A phenylalanine in a loop, with an aspartate beside it and helices nearby, marks the site studied here on a DUF4878 domain-containing lipoprotein from Arcobacteraceae. The binder is an antibody Fv, numbered sequentially along each chain. All structures and binding outcomes here come from computation, not measurement.

Target: MKTTIKVSILALSSAILFTACGGESPKDATEKFYNSLKNGDVATFKKYSTDSTQRLMGLTFTMGCFDKDLKQENELSACMKTIFKDLNSFKVVDVKENSKVNATVIVEEKTKDNVKNNILELEKLEDQWKVSINK

Starting design: VH: EVQLVESGGGLVQPGGSLRLSCAASGFTYDRFVVHWVRQAPGKGLEWVARINANEDSTRYADSVKGRFTISADTSKNTAYLQMNSLRAEDTAVYYCARFPTTEYGTSRRFAYWGQGTLVTVSS VL: DIQMTQSPSSLSASVGDRVTITCRASQDVSLLKLDLLAWYQQKPGKAPKLLIYWASTLESGVPSRFSGSGSGTDFTLTISSLQPEDFATYYCQQVFSWPFTFGQGTKVEIK

The two are predicted to dock like this:
Amino acid sequence: MKTTIKVSILALSSAILFTACGGESPKDATEKFYNSLKNGDVATFKKYSTDSTQRLMGLTFTMGCFDKDLKQENELSACMKTIFKDLNSFKVVDVKENSKVNATVIVEEKTKDNVKNNILELEKLEDQWKVSINK
Amino acid sequence: EVQLVESGGGLVQPGGSLRLSCAASGFTYDRFVVHWVRQAPGKGLEWVARINANEDSTRYADSVKGRFTISADTSKNTAYLQMNSLRAEDTAVYYCARFPTTEYGTSRRFAYWGQGTLVTVSS
Amino acid sequence: DIQMTQSPSSLSASVGDRVTITCRASQDVSLLKLDLLAWYQQKPGKAPKLLIYWASTLESGVPSRFSGSGSGTDFTLTISSLQPEDFATYYCQQVFSWPFTFGQGTKVEIK
Repeated sequence: MKTTIKVSILALSSAILFTACGGESPKDATEKFYNSLKNGDVATFKKYSTDSTQRLMGLTFTMGCFDKDLKQENELSACMKTIFKDLNSFKVVDVKENSKVNATVIVEEKTKDNVKNNILELEKLEDQWKVSINK
Repeated sequence: EVQLVESGGGLVQPGGSLRLSCAASGFTYDRFVVHWVRQAPGKGLEWVARINANEDSTRYADSVKGRFTISADTSKNTAYLQMNSLRAEDTAVYYCARFPTTEYGTSRRFAYWGQGTLVTVSS
Repeated sequence: DIQMTQSPSSLSASVGDRVTITCRASQDVSLLKLDLLAWYQQKPGKAPKLLIYWASTLESGVPSRFSGSGSGTDFTLTISSLQPEDFATYYCQQVFSWPFTFGQGTKVEIK
């Protein structure tokens, strides 16, 4: 387990984006996931995260902000923004839909001092794409 | 090696004061958060106070509010518990505890505990 | 404050017995599916020793006969085969919100 301030998976990339017909795409879900972290949007973060992702991020927040009352949504929101304050921008650079319910998304992250790609896995659960961070 | 060492306990009369120290060593990160937990003879554990020195934030149990003050000197990696207006029911072993706080921490420990220092409030 | 209620308050058991201790929180102590619940063992005259954190994660160096389970409000510490060194008092603690409260303790004694 990695207890860094941010959830990251080091990656290589190729850049092709496609969306399936119908509801939200894996790209859309990934963008909402990242924006929720940057903005401290707890409800959106939960919606676009599997239970395992929430547990791992809960660990991250607890270790980074354990002096706060994180049950209070405003304090959890502030913690999210603090931990991800150095993520200046992000861009989805590749999406591979491995099946109807699994996708791999490559995200370019820019911090103050670094640009790197992360590989994210997404699962479609109950017709909702969610970021799935496996240990 | 991570260590917490409490000191400053002793015998004091009701209404008196004591200052406890919690010296921390072996920590490699810069966040300084310390808790005090006490245990009266034959009783369970009771949380007393917490300080986050980096954010100048303190919290107290209702039973000690207004009488106890927690503080820290981060340059010495030491937290203090100033106990004033002591009562017989404050008699306990006082433990300090820390959680590791790092950006990249690999610690698996939820908490580190000292060995305790005994405070006896008796006339 | 979150009340932590352990059951039973004490029990007598023999070496080799399976022992279960329960802990109930007065409200959900999970943050984003992570249960902020710890279990400690304490022997007379000693500081509490962390056994399990985040409800089910075994602390390094703790024998595998100890396990934790449960979520939300209901948690269980299990000792699968009690050993002579396991006779002690056990406490649960929530670290979800201040004050970080403990259960009243469960004393495990020799039958």

Initially, heavy-chain V33 and T101 rest against that phenylalanine, target F66, while light-chain residues 31 to 34 lie along the target's helices. Each mutant is built on, and compared with, the best design so far, called the working design.

The first mutant changes L to T at light-chain position 32. The leucine nestles among target F45, K46, Q54, G58, F61 and L76, and its backbone hydrogen-bonds to that of R55. The predicted effect is strongly negative, and no reliable pose emerges. Threonine is probably too short and polar for this largely hydrophobic pocket.

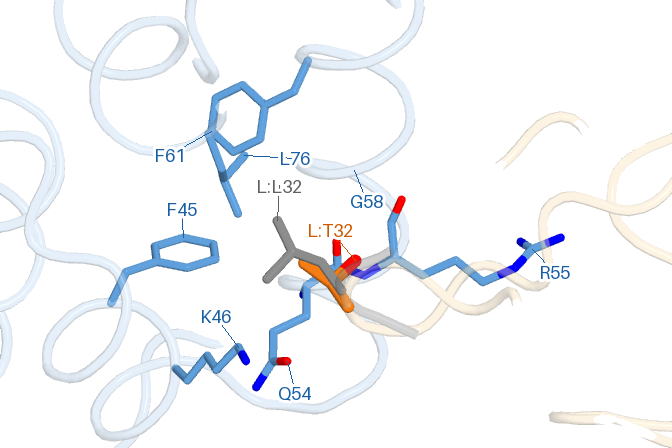
Light-chain L to T at position 32, overlaid on the earlier pose near target F45, F61 and L76, with the old side chain gray, the new orange and target residues blue. These views use one predicted model apiece and draw its polar contacts as dashes; the text goes by what most predictions agree on, which may be fewer bonds.

Next comes L to I at light-chain position 36, where the leucine only grazes target T62. This mutant is predicted to bind worse and cannot be placed with confidence. So light a contact explains little, though branching nearer the backbone may disturb the loop.

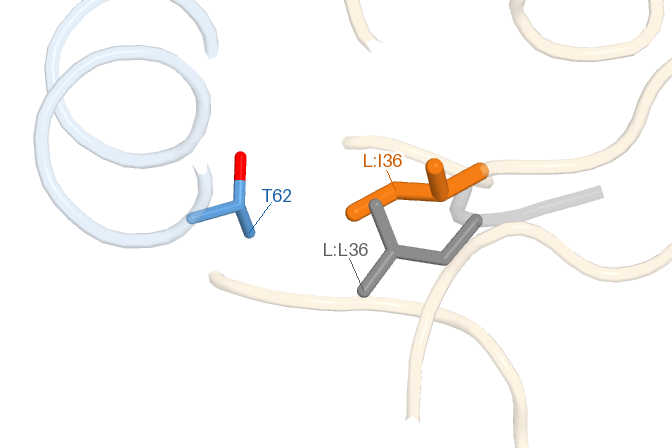
Light-chain L to I at position 36, beside target T62.

Heavy-chain T102 has no lasting contact with the target. Changing T to V at position 102 has a negative predicted effect and leaves the pose uncertain. Valine keeps the shape but lacks the hydroxyl, which might support the antibody's own loop.

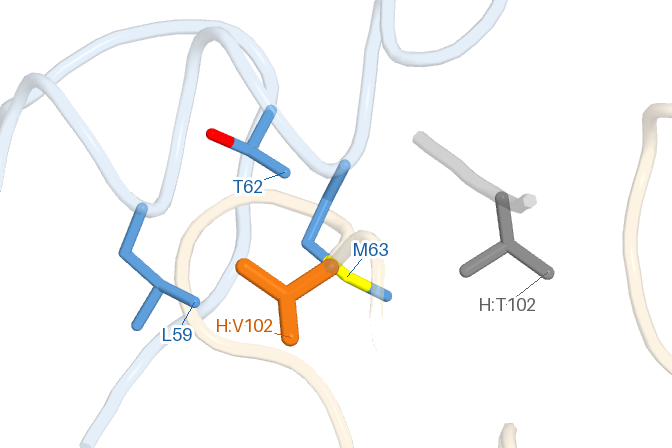
Heavy-chain T to V at position 102, overlaid on the earlier pose near target L59, T62 and M63.

One mutant combines N to Y at heavy-chain position 52 with K to E at light-chain position 33. The asparagine hydrogen-bonds to target D67; the lysine forms a salt bridge with target D51 and lies against Q54 and R55. The pair is predicted to bind far better and becomes the working design.

The tyrosine reaches target F66 as well as D67, while the glutamate keeps the lysine's neighbors despite sharing D51's charge. The pose shifts, bringing heavy-chain T106 to target M63 and F66, and heavy-chain R108 to the F66 backbone. Fuller enclosure of F66 may explain the gain, but this comparison cannot separate the two changes.

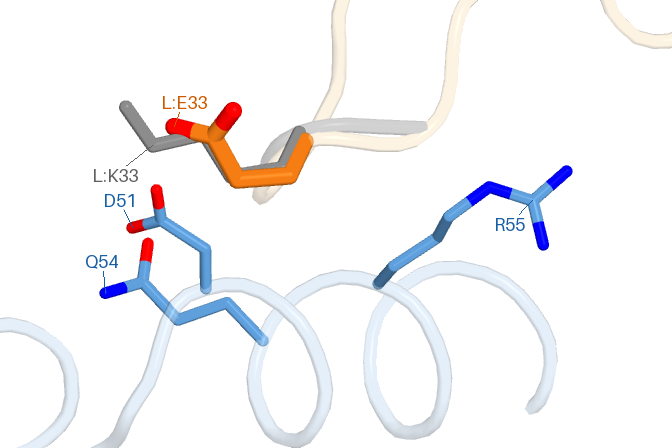
Light-chain K to E at position 33, with target D51, Q54 and R55.

Heavy-chain V33 also touches target F66. With V to F at position 33, the predicted effect is strongly negative and the model finds no dependable pose. A second ring probably crowds the space that F66 occupies.

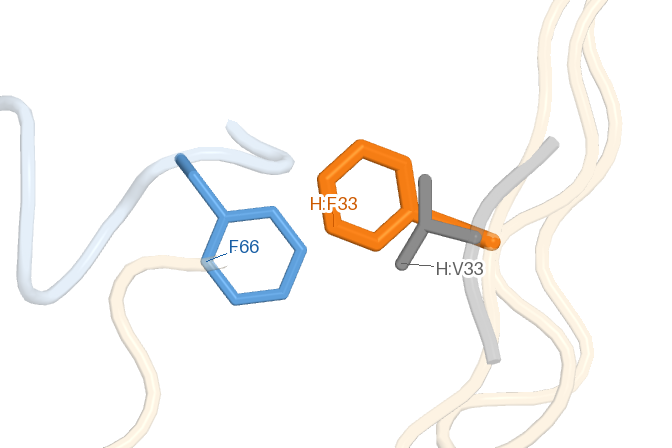
Heavy-chain V to F at position 33, overlaid on the earlier pose beside target F66.

T to N at heavy-chain position 106 is paired with S to T at light-chain position 97. The original threonine touches target F66 and makes a backbone hydrogen bond with M63; the serine hydrogen-bonds to target D69 and touches K71. The mutant is predicted to bind much worse, with no trustworthy pose. Asparagine may cover F66 poorly, or the added methyl at 97 may crowd the target loop; either change could be responsible.

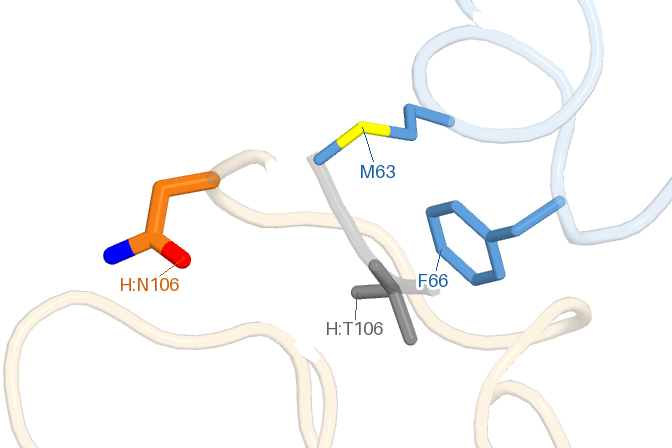
Heavy-chain T to N at position 106, overlaid on the earlier pose with target M63 and F66.

The following change is V to Q at light-chain position 95, which makes no consistent target contact. The predicted effect is positive, and the glutamine joins the working design. It too stays off the target, but light-chain L31 now reaches target F61, suggesting an indirect adjustment of the loops.

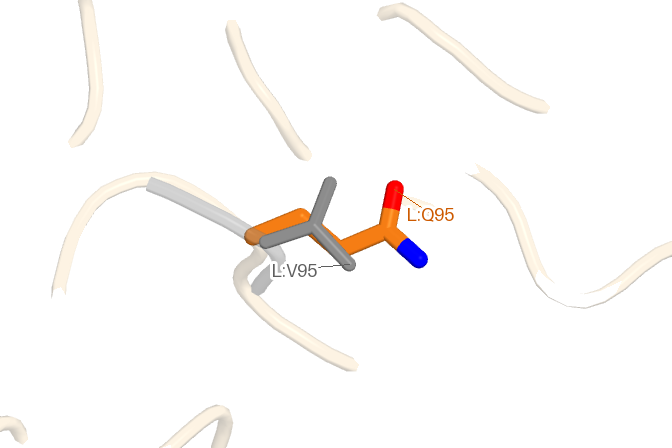
Light-chain V to Q at position 95, with no target residue close enough to draw.

Back at heavy-chain position 106, T to I replaces a side chain resting on target F66. The predicted effect is neutral, so threonine stays. Isoleucine covers F66 and makes the backbone bond to target M63, although some packing elsewhere is lost. The shared branched shape may matter more here than the hydroxyl.

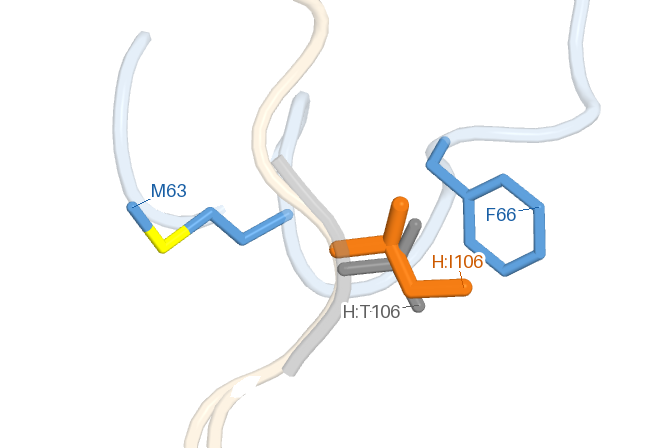
Heavy-chain T to I at position 106, with target M63 and F66.

Q to Y at light-chain position 27 alters a residue that hydrogen-bonds to target K71. Predicted binding is about the same, and the change is not kept. The ring lies against the lysine instead, apparently an even trade.

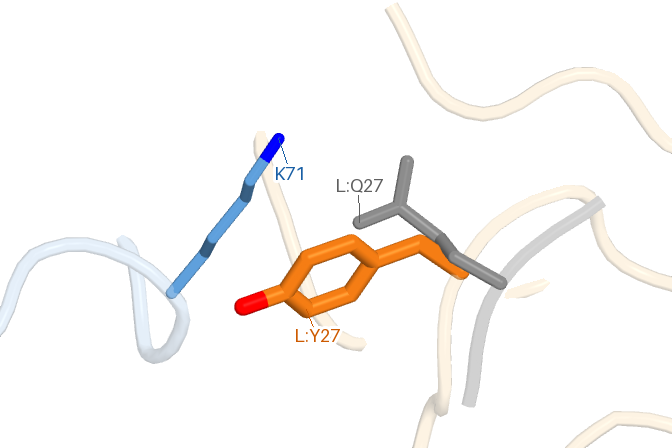
Light-chain Q to Y at position 27, beside target K71.

Another mutant combines Y to R at heavy-chain position 52 with F to I at light-chain position 96. The tyrosine touches target F66 and D67, and the phenylalanine touches target L70 and K71. Together they leave predicted binding essentially unchanged, and neither is adopted. Arginine gives up F66 but forms a salt bridge with D67, while isoleucine keeps both neighbors and adds a backbone bond to L70. Gains and losses may cancel.

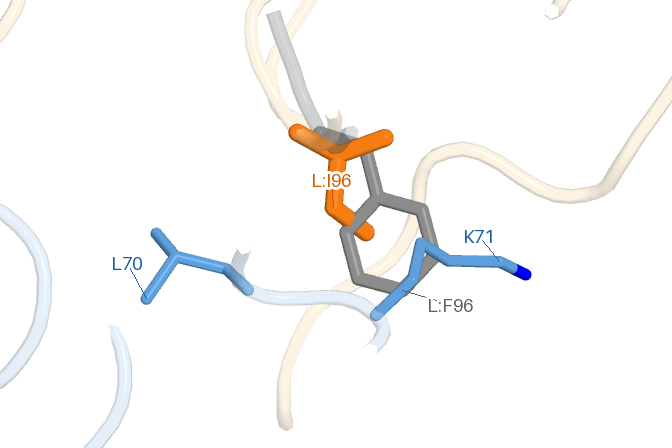
Light-chain F to I at position 96, with target L70 and K71.

P to Y at heavy-chain position 100 changes a residue with no persistent target contact. This mutant is predicted to bind better and becomes the working design. The tyrosine makes no steady contact either, and some packing elsewhere disappears, so contacts do not explain the gain. Removing proline's backbone constraint may let the loop settle more favorably.

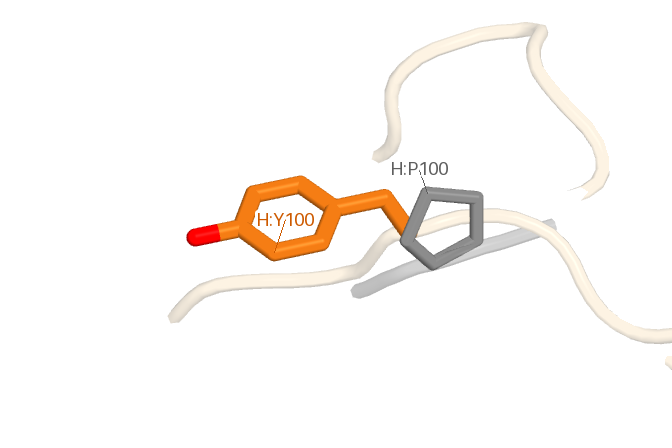
Heavy-chain P to Y at position 100, with no target residue close enough to draw.

R to F at heavy-chain position 108 comes with S to E at light-chain position 56. The arginine lies against target F66 and hydrogen-bonds to the backbone of F66 and K68; the serine has no regular target partner. The predicted effect is strongly negative, and no convincing pose remains. Phenylalanine's side chain cannot donate those bonds, a likely cause, though the glutamate may contribute.

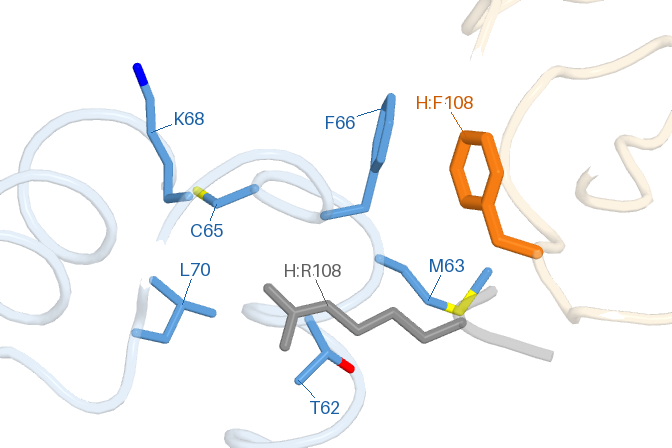
Heavy-chain R to F at position 108, overlaid on the earlier pose near target C65, F66 and K68.

Two light-chain changes follow, L to V at position 32 and W to Y at position 98. The leucine occupies the helical pocket, and the tryptophan touches target D69. The mutant is predicted to bind worse. Tyrosine adds contact with target K68 and a backbone hydrogen bond to D69, but valine loses target G58, F61, L76 and the bond to R55. As with threonine, a short side chain seems to underfill the pocket, although valine is not tested alone.

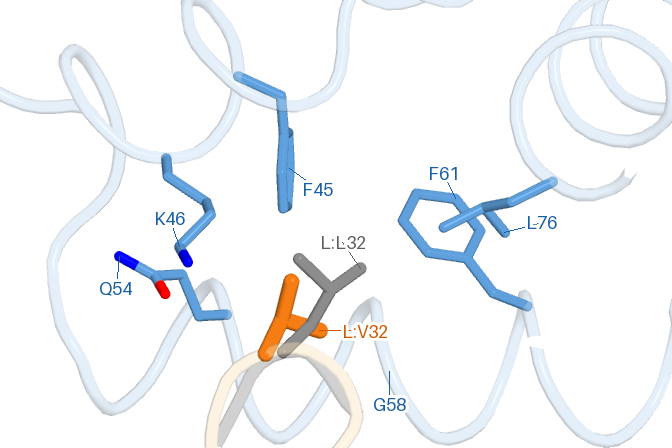
Light-chain L to V at position 32, among target F45, K46, Q54, G58, F61 and L76.

Y to N at heavy-chain position 52 restores the starting residue in place of the ring touching target F66 and D67. The predicted effect is negative, so tyrosine stays. Asparagine regains its hydrogen bond to D67 but misses F66. This isolates a benefit of tyrosine, plausibly its reach to F66, for which arginine's salt bridge may have compensated earlier.

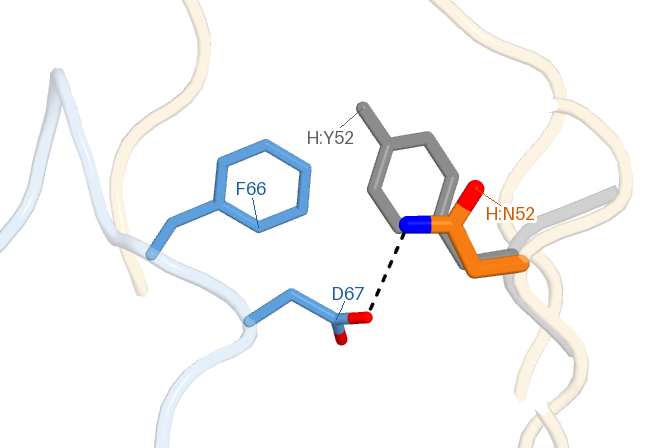
Heavy-chain Y to N at position 52, with target F66 and D67.

The best design overall carries heavy-chain Y52 and Y100 with light-chain E33 and Q95. It has a confidently modelled interface and is predicted to bind far better than the start.

Final design: VH: EVQLVESGGGLVQPGGSLRLSCAASGFTYDRFVVHWVRQAPGKGLEWVARIYANEDSTRYADSVKGRFTISADTSKNTAYLQMNSLRAEDTAVYYCARFYTTEYGTSRRFAYWGQGTLVTVSS VL: DIQMTQSPSSLSASVGDRVTITCRASQDVSLLELDLLAWYQQKPGKAPKLLIYWASTLESGVPSRFSGSGSGTDFTLTISSLQPEDFATYYCQQQFSWPFTFGQGTKVEIK

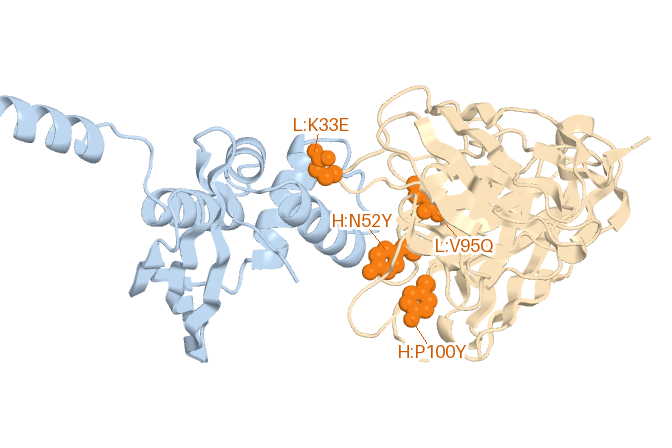
The whole final complex, with the target pale blue, the binder pale orange and side chains that differ from the start as orange spheres.

For this target, the predictions favor a snug enclosure of F66 by the heavy chain: compact valine at 33, tyrosine at 52, threonine or isoleucine at 106, and probably arginine at 108 to bond with the target backbone. The target's helical pocket favors leucine at light-chain 32, while the edge near target K71 accepts either glutamine or tyrosine at light-chain 27. Away from direct contact, heavy-chain Y100 and light-chain Q95 are preferred, and the separate value of light-chain E33 remains unknown. The predictions argue against a bulky ring at heavy-chain 33, shorter side chains at light-chain 32, and assuming that conservative changes at light-chain 36 or heavy-chain 102 are harmless.